# Fitting a minibinder to an IS110-like transposase domain

A tryptophan sits amid valine, isoleucine and tyrosine side chains on our target, a transposase IS110-like N-terminal domain-containing protein from Bacteroidota. A 67-residue minibinder covers this patch and its polar rim with an N-terminal loop, two helices and the loop joining them. All structures here are predictions, and the binding outcomes are computed from them rather than measured.

Target sequence: MRKIHTHAAGIDIGARKIFVGLEGKEVKSFETFTDDLELAADYLIQNNISTVAMEATGVYWIILYNILQERGIDVWLVDGRSTKQSREEKQM

Starting binder: MALKNKRKPIFNFSPKEMLIYSIKALPNLIKKGTASPAVMKKVIRLTKTIYRDYLKDLKSKGILKLQ

In silico complex, binder last:
């Protein structure tokens, strides 16, 4: 498979680390402190990344989303899909 | 040492801060169409949870909940 966008990155977000994947580069991790998220944004900009895909798992993506948006990076929220409705926290 | 943005992990943001950031994200997601309807439902549900946490925080501080 060939990437058609050399300006795109994927980010996996955890509570304590995020993992940033660029085409043709090893995955790079960053801690989730605000300063470290700003470093991740710097890393993306330094590599001419204009588009990011990240999962909307939990609340942890929210801060990074706003940081990237303020930097002018286009962010696509993707869902790993709820694996089953039985896990879905639903209050109706 | 001066902390410009208050060096803290994402899980230590206050309920108020989380609410503000979640509300900032919504219009942009809608305008750009960069999240599916299913993802948007999840984001909205998450924002409601964050709002409840904010209300609990206000109650715990004895601040005006009847604003």

Each variant mutates the current lead, the best binder so far.

## 1. Pro9Leu + Phe11Gly + Tyr21Leu

Q: What comes of replacing two rings in the N-terminal loop and one in helix 1?

A: Computed binding goes up, and this variant becomes the current lead. Leu9 still touches the target's Phe33, and Leu21 preserves the contacts with target Ile63 and Asn66. Gly11 gives up target Ala15 and Arg16 and only grazes Tyr60, so the contacts do not explain the gain.

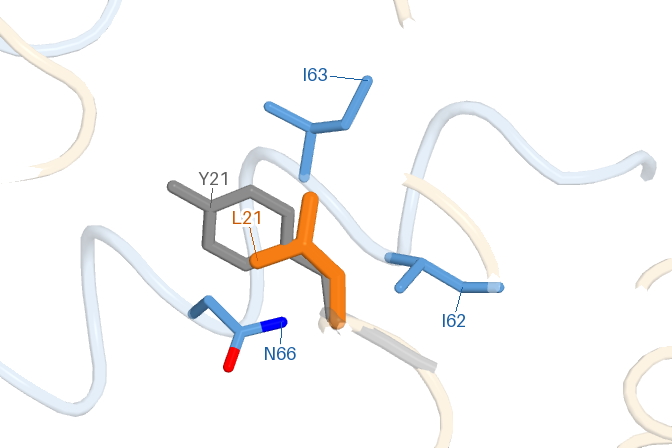
Tyr21Leu beside target Ile62, Ile63 and Asn66, with the old side chain gray, the new one orange and target residues blue. In every panel, a dashed line is a polar contact in that particular model; the text goes by what most predictions agree on, which may be fewer bonds.

## 2. Met18Val + Thr34Met + Lys42Asn

Q: How does the binder respond to changes in both helices and their connecting loop?

A: It is predicted to bind more weakly. Val18 no longer reaches target Ile62 or Ile63, and Met34 loses threonine's hydrogen bonds to the target backbone at Val75 and Leu77. Either loss may outweigh Asn42's new bond to the backbone of target Gly58.

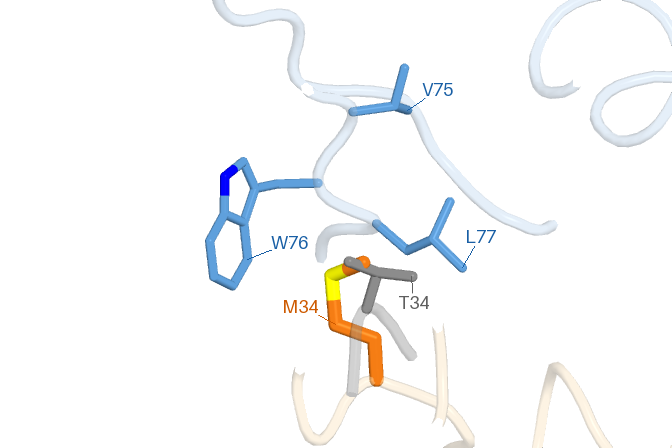
Thr34Met near target Val75, Trp76 and Leu77, with the old binder overlaid on the new pose.

## 3. Leu21Met

Q: Does a more flexible side chain at this helix 1 position matter?

A: Computed binding holds about level, so leucine stays. Met21 loses touch with target Ile63 but keeps the hydrogen bond to target Asn66. That bond uses the binder's backbone, which may explain the tolerance.

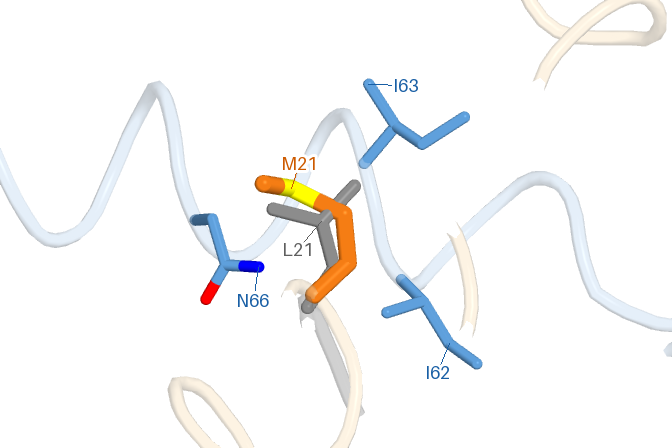
Leu21Met beside target Ile62, Ile63 and Asn66.

## 4. Ile10Phe

Q: What does an aromatic ring do at this N-terminal loop position?

A: Predicted binding is essentially unchanged, and the current lead stands. Phe10 retains isoleucine's contacts with target Thr32, Tyr60 and Ile63 and also reaches the target's Ile13, Ile18 and Leu37. Elsewhere, binder Val39 loses target Val78. Touching more residues is not automatically an advantage.

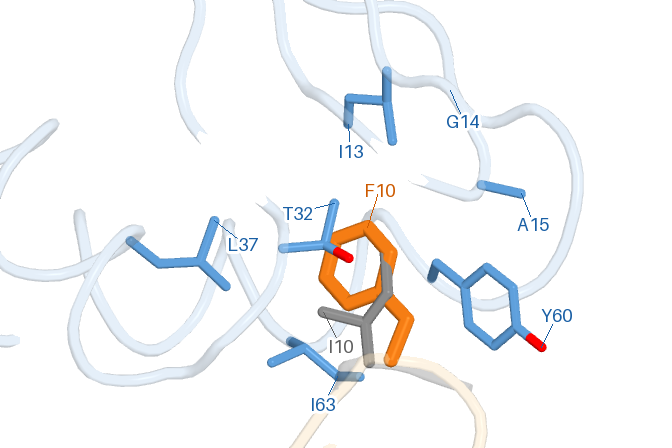
Ile10Phe among target Ile13, Thr32, Leu37, Tyr60 and Ile63.

## 5. Leu46Trp

Q: What if helix 2 presents a much larger hydrophobic group?

A: Computed binding goes down. Leucine rests against target Val59 and Trp61, while tryptophan also spreads over the target's Ala56, Thr57 and Gly58. The bulky ring may fit this loop awkwardly, though the contacts alone show no cause.

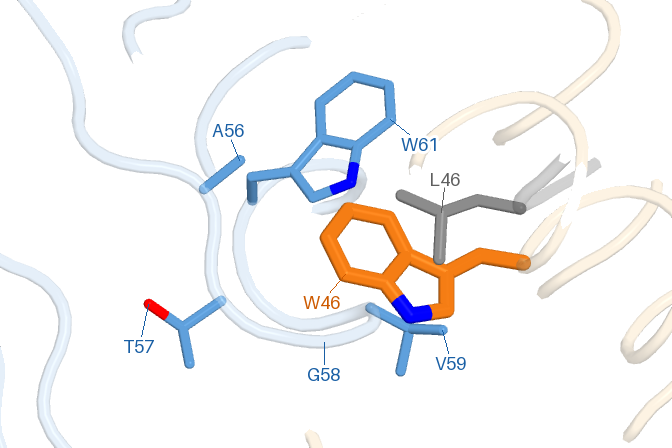
Leu46Trp beside target Ala56, Thr57, Gly58, Val59 and Trp61.

## 6. Lys4Ser + Leu9Pro + Lys24Arg

Q: How do two loop mutations fare alongside an arginine in helix 1?

A: The variant is predicted to bind about as well as the current lead and is not kept. Position 4 still has no lasting target contact, and Pro9 meets target Phe33 as leucine does. Arg24 turns a faint contact with target Glu70 into a salt bridge.

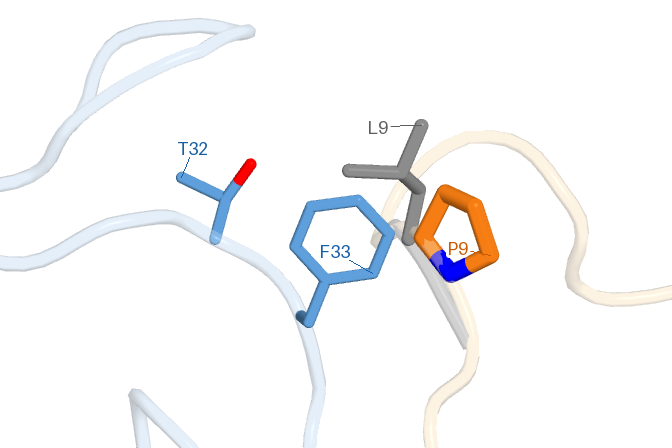
Leu9Pro next to target Thr32 and Phe33.

## 7. Lys4Leu

Q: What happens when a charge near the binder's N-terminus gives way to leucine?

A: The binder is predicted to bind more tightly, making this the current lead. Lysine has no settled partner, whereas Leu4 lies against target Asn66 and Ile67, plausibly anchoring the loop by burying nonpolar surface. Binder Lys8 also gains a backbone hydrogen bond to target Thr34.

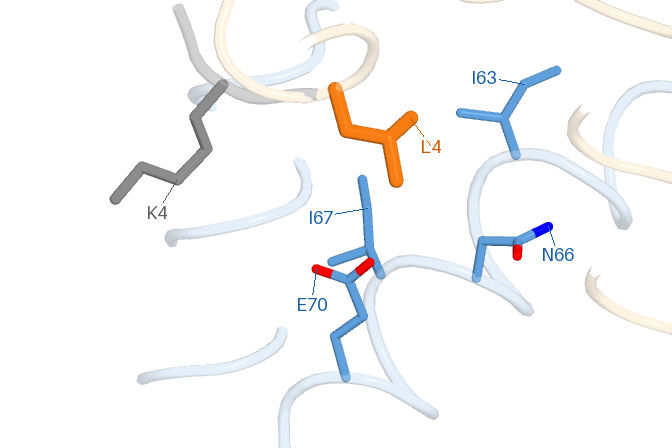
Lys4Leu near target Ile63, Asn66, Ile67 and Glu70, with the old binder overlaid on the new pose.

## 8. Ala2Ser + Ser22Gly + Lys59Glu

Q: What follows from mutating the N-terminus and both helices together?

A: Computed binding drops. Binder positions 2 and 59 have no steady partner before or after. Gly22 nearly loses serine's contact with target Ile62, and binder Leu21 loses target Ile63. Glycine may also loosen helix 1, but its effect is not isolated.

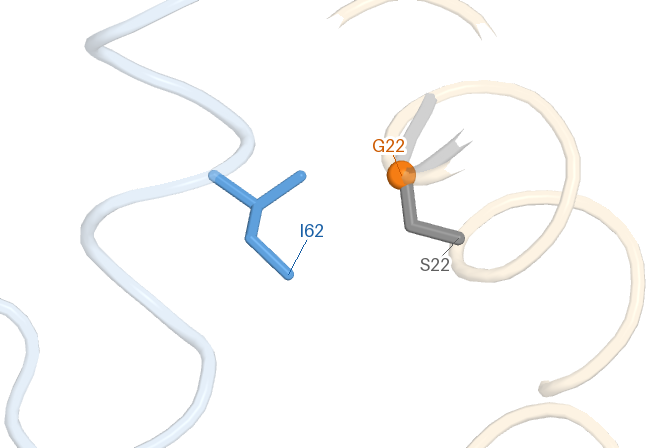
Ser22Gly opposite target Ile62.

## 9. Lys24Leu + Leu29Ile + Val39Lys

Q: What if helix 1 loses a charge and swaps leucine for isoleucine, while helix 2 gains a charge?

A: Computed binding falls sharply, and the binder cannot be placed reliably. In the current lead, Lys24 pairs with target Glu70, while Leu29 and Val39 both touch target Leu77. Lysine beside that hydrophobic residue could be costly, but without a trustworthy structure this is a guess.

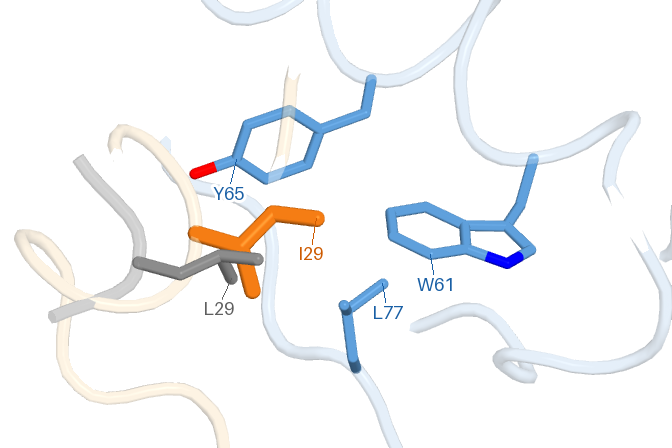
Leu29Ile near target Trp61, Tyr65 and Leu77, with the variant overlaid on the earlier design's pose.

## 10. Ile10Leu + Phe13Met + Ser22Met

Q: How do a leucine and two methionines fare across the N-terminal loop and helix 1?

A: Weaker binding is predicted. Leu10 adds target Leu37 and Met22 adds target Trp61, but Met13 loses target Thr34. The salt bridge from binder Arg7 to target Asp35 also disappears, so the new packing may come at the expense of existing contacts.

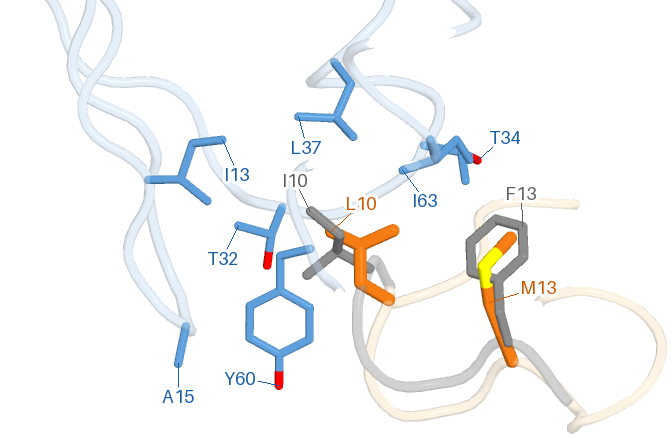
Ile10Leu + Phe13Met among target Thr32, Thr34, Leu37, Tyr60 and Ile63.

## 11. Asn12Asp + Lys24Arg + Pro27Arg

Q: What do an aspartate in the loop and two arginines in helix 1 bring?

A: Computed binding rises, and all three mutations join the current lead. Arg24 trades lysine's salt bridge to target Glu70 for a hydrogen bond and packing with target Asn66. Positions 12 and 27 remain without stable contacts, but binder Ala25 gains target Trp61 and binder Asn28 gains target Tyr65. Removing proline may let the helix settle, though no mutation earns individual credit.

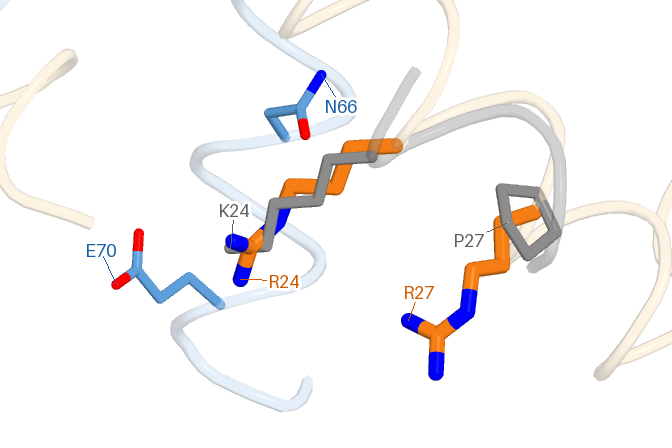
Lys24Arg + Pro27Arg with target Asn66 and Glu70.

## 12. Lys8Tyr + Phe13Ile + Arg24Ser

Q: What if the loop gains one ring and loses another while position 24 shrinks?

A: This variant is predicted to bind far more weakly. Tyr8 keeps a backbone bond to target Thr34, but Ile13 no longer reaches that residue. Ser24 still hydrogen-bonds to target Asn66 without arginine's packing. Both smaller side chains are plausible contributors.

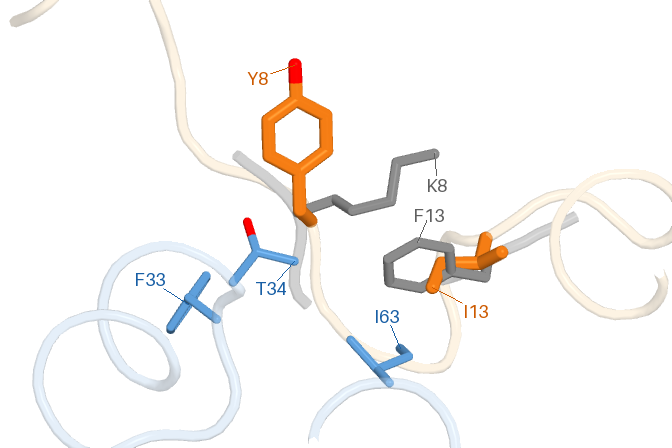
Lys8Tyr + Phe13Ile beside target Phe33, Thr34 and Ile63.

## 13. Leu9Ser + Leu21Tyr + Leu46Gly

Q: What is the effect of replacing leucines in the N-terminal loop and both helices?

A: Computed binding declines. Ser9 still meets target Phe33 and Tyr21 regains target Ile63, but Gly46 has no side chain to cover target Val59 and Trp61. Binder Leu4 also leaves its patch, so lost hydrophobic packing is a likely cause.

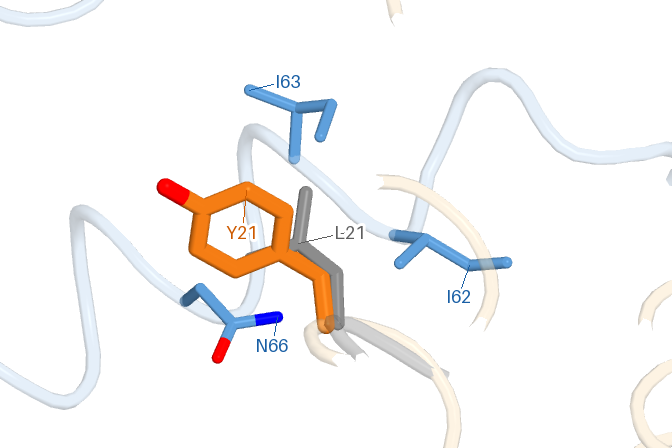
Leu21Tyr beside target Ile62, Ile63 and Asn66.

## 14. Leu4Phe + Arg24Ser + Ala25Ile

Q: How does added bulk in the loop and helix 1 combine with a smaller residue 24?

A: Computed binding goes down steeply. Phe4 fails to hold leucine's place on target Asn66 and Ile67, and Ser24 leaves target Asn66, only brushing Gln69. Ile25 reaches target Ile62 while binder Ser22 loses it, which may signal crowding.

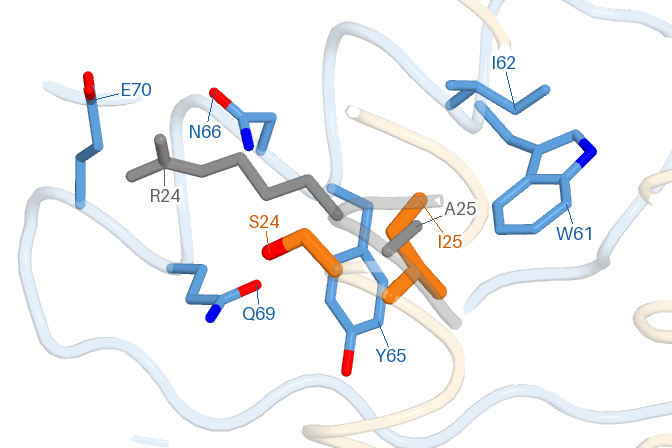
Arg24Ser + Ala25Ile facing target Trp61, Ile62, Tyr65, Asn66 and Gln69.

## 15. Leu29Tyr

Q: What does tyrosine do where helix 1 meets the target's Trp61, Tyr65 and Leu77?

A: It lowers predicted binding. Tyr29 keeps Leu77 and makes a backbone hydrogen bond to Tyr65, but loses leucine's packing against both aromatics. Binder Thr34 also loses its bonds to the target backbone at Val75 and Leu77, suggesting that the ring displaces the connecting loop.

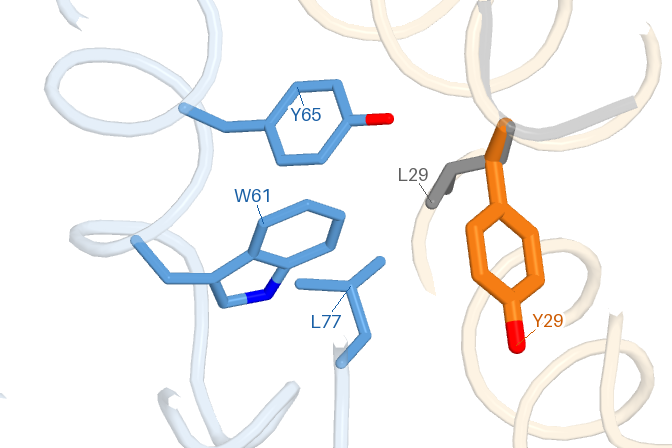
Leu29Tyr among target Trp61, Tyr65 and Leu77.

## 16. Phe13Arg

Q: What happens when this loop aromatic becomes a charged residue?

A: Much weaker binding is predicted. Arg13 still touches target Ile63 and replaces packing against target Thr34 with a hydrogen bond. Binder Met1 loses its bond to target Glu70, and binder Leu4 lets go of target Asn66 and Ile67. The phenyl ring may help organize the whole N-terminal loop.

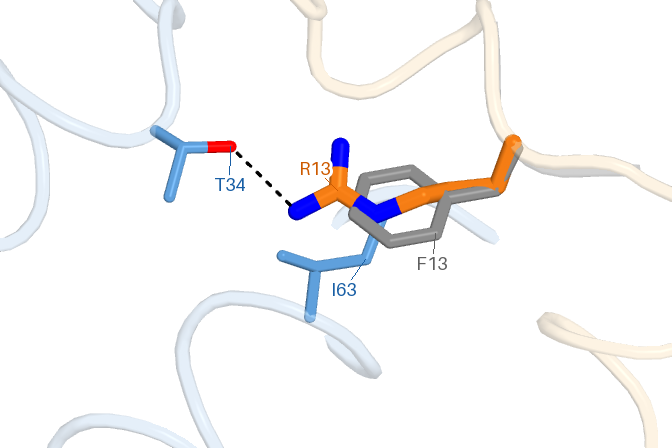
Phe13Arg beside target Thr34 and Ile63.

## 17. Arg7Ala

Q: How does trimming this loop arginine affect the design?

A: Computed binding goes down. Ala7 still touches target Asp35, but the salt bridge is gone, as is the contact with target Phe33. Arginine probably suits this spot by offering both a charge and a long surface for packing.

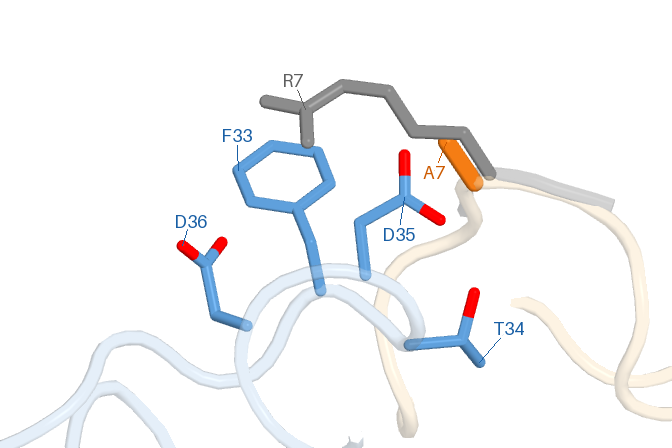
Arg7Ala beside target Phe33, Thr34, Asp35 and Asp36.

## 18. Lys8Arg + Leu9Pro + Leu21Tyr

Q: What if two starting residues return, together with an arginine in the loop?

A: The result is predicted to bind more weakly. The mutated positions keep their contacts, and Tyr21 adds target Ile63. The cost may be indirect, since binder Leu4 loses target Asn66, binder Arg24 loses its hydrogen bond there, and binder Leu29 loses target Trp61.

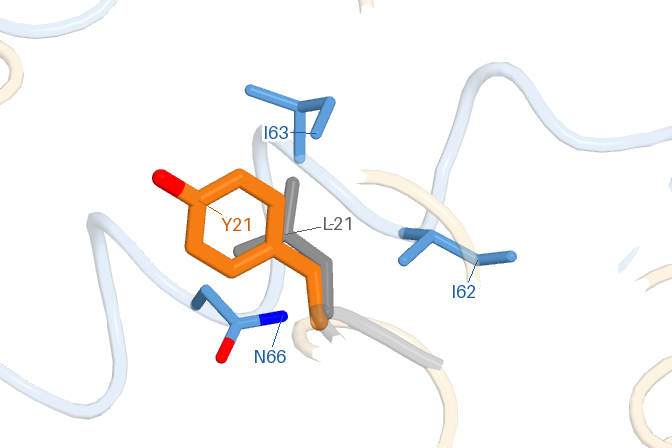
Leu21Tyr near target Ile62, Ile63 and Asn66.

## 19. Leu9Val

Q: Does a shorter, beta-branched side chain in the loop make a difference?

A: Yes, computed binding decreases. Val9 touches target Phe33 as leucine does, yet binder Met1 and Leu4 lose their hold on the target helix. Branching close to the backbone may redirect the loop.

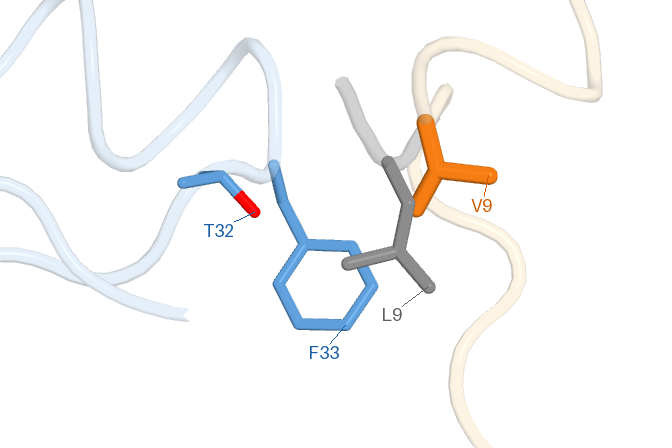
Leu9Val next to target Thr32 and Phe33.

## What this target wants from a binder

The best design is variant 11, predicted to bind far more tightly than the start, with a confidently modelled interface. It carries Lys4Leu + Pro9Leu + Phe11Gly + Asn12Asp + Tyr21Leu + Lys24Arg + Pro27Arg.

Final binder: MALLNKRKLIGDFSPKEMLILSIRALRNLIKKGTASPAVMKKVIRLTKTIYRDYLKDLKSKGILKLQ

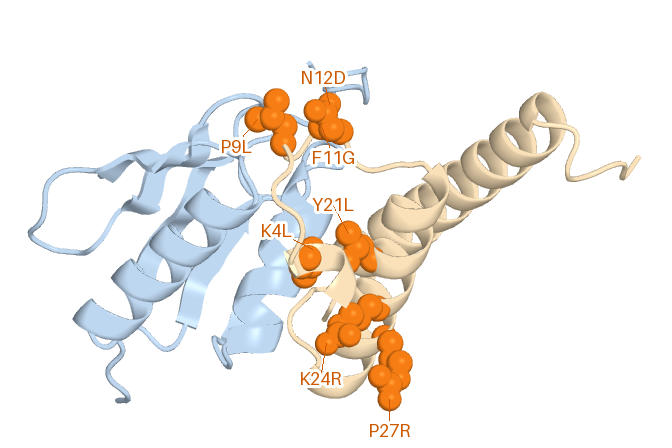
The final complex, with the target pale blue, the binder pale orange and side chains that differ from the start as orange spheres.

The predictions favor an N-terminal loop held along its length: leucine at 4 against target Asn66 and Ile67, arginine at 7 beside target Phe33 and Asp35, and phenylalanine at 13 against target Thr34 and Ile63. Binder positions 8 and 10 supply backbone hydrogen bonds. Position 10 accepts isoleucine or phenylalanine, while position 9 prefers leucine to valine.

Around the target's Trp61, they favor medium-sized hydrophobic side chains, especially the binder's Leu29 and Leu46, where larger aromatics lower computed binding. Position 21 takes leucine or methionine. Support for binder Met18, Ala25 and Val39, and for the hydrogen-bonding Arg24 and Thr34, is less direct because they change only in combination.

The predictions argue against putting a charge at binder position 13, trimming Arg7, or disturbing the connecting loop's bonds to the target backbone. They also favor checking the whole interface after each mutation, since a side chain can keep its own partner while a distant anchor slips.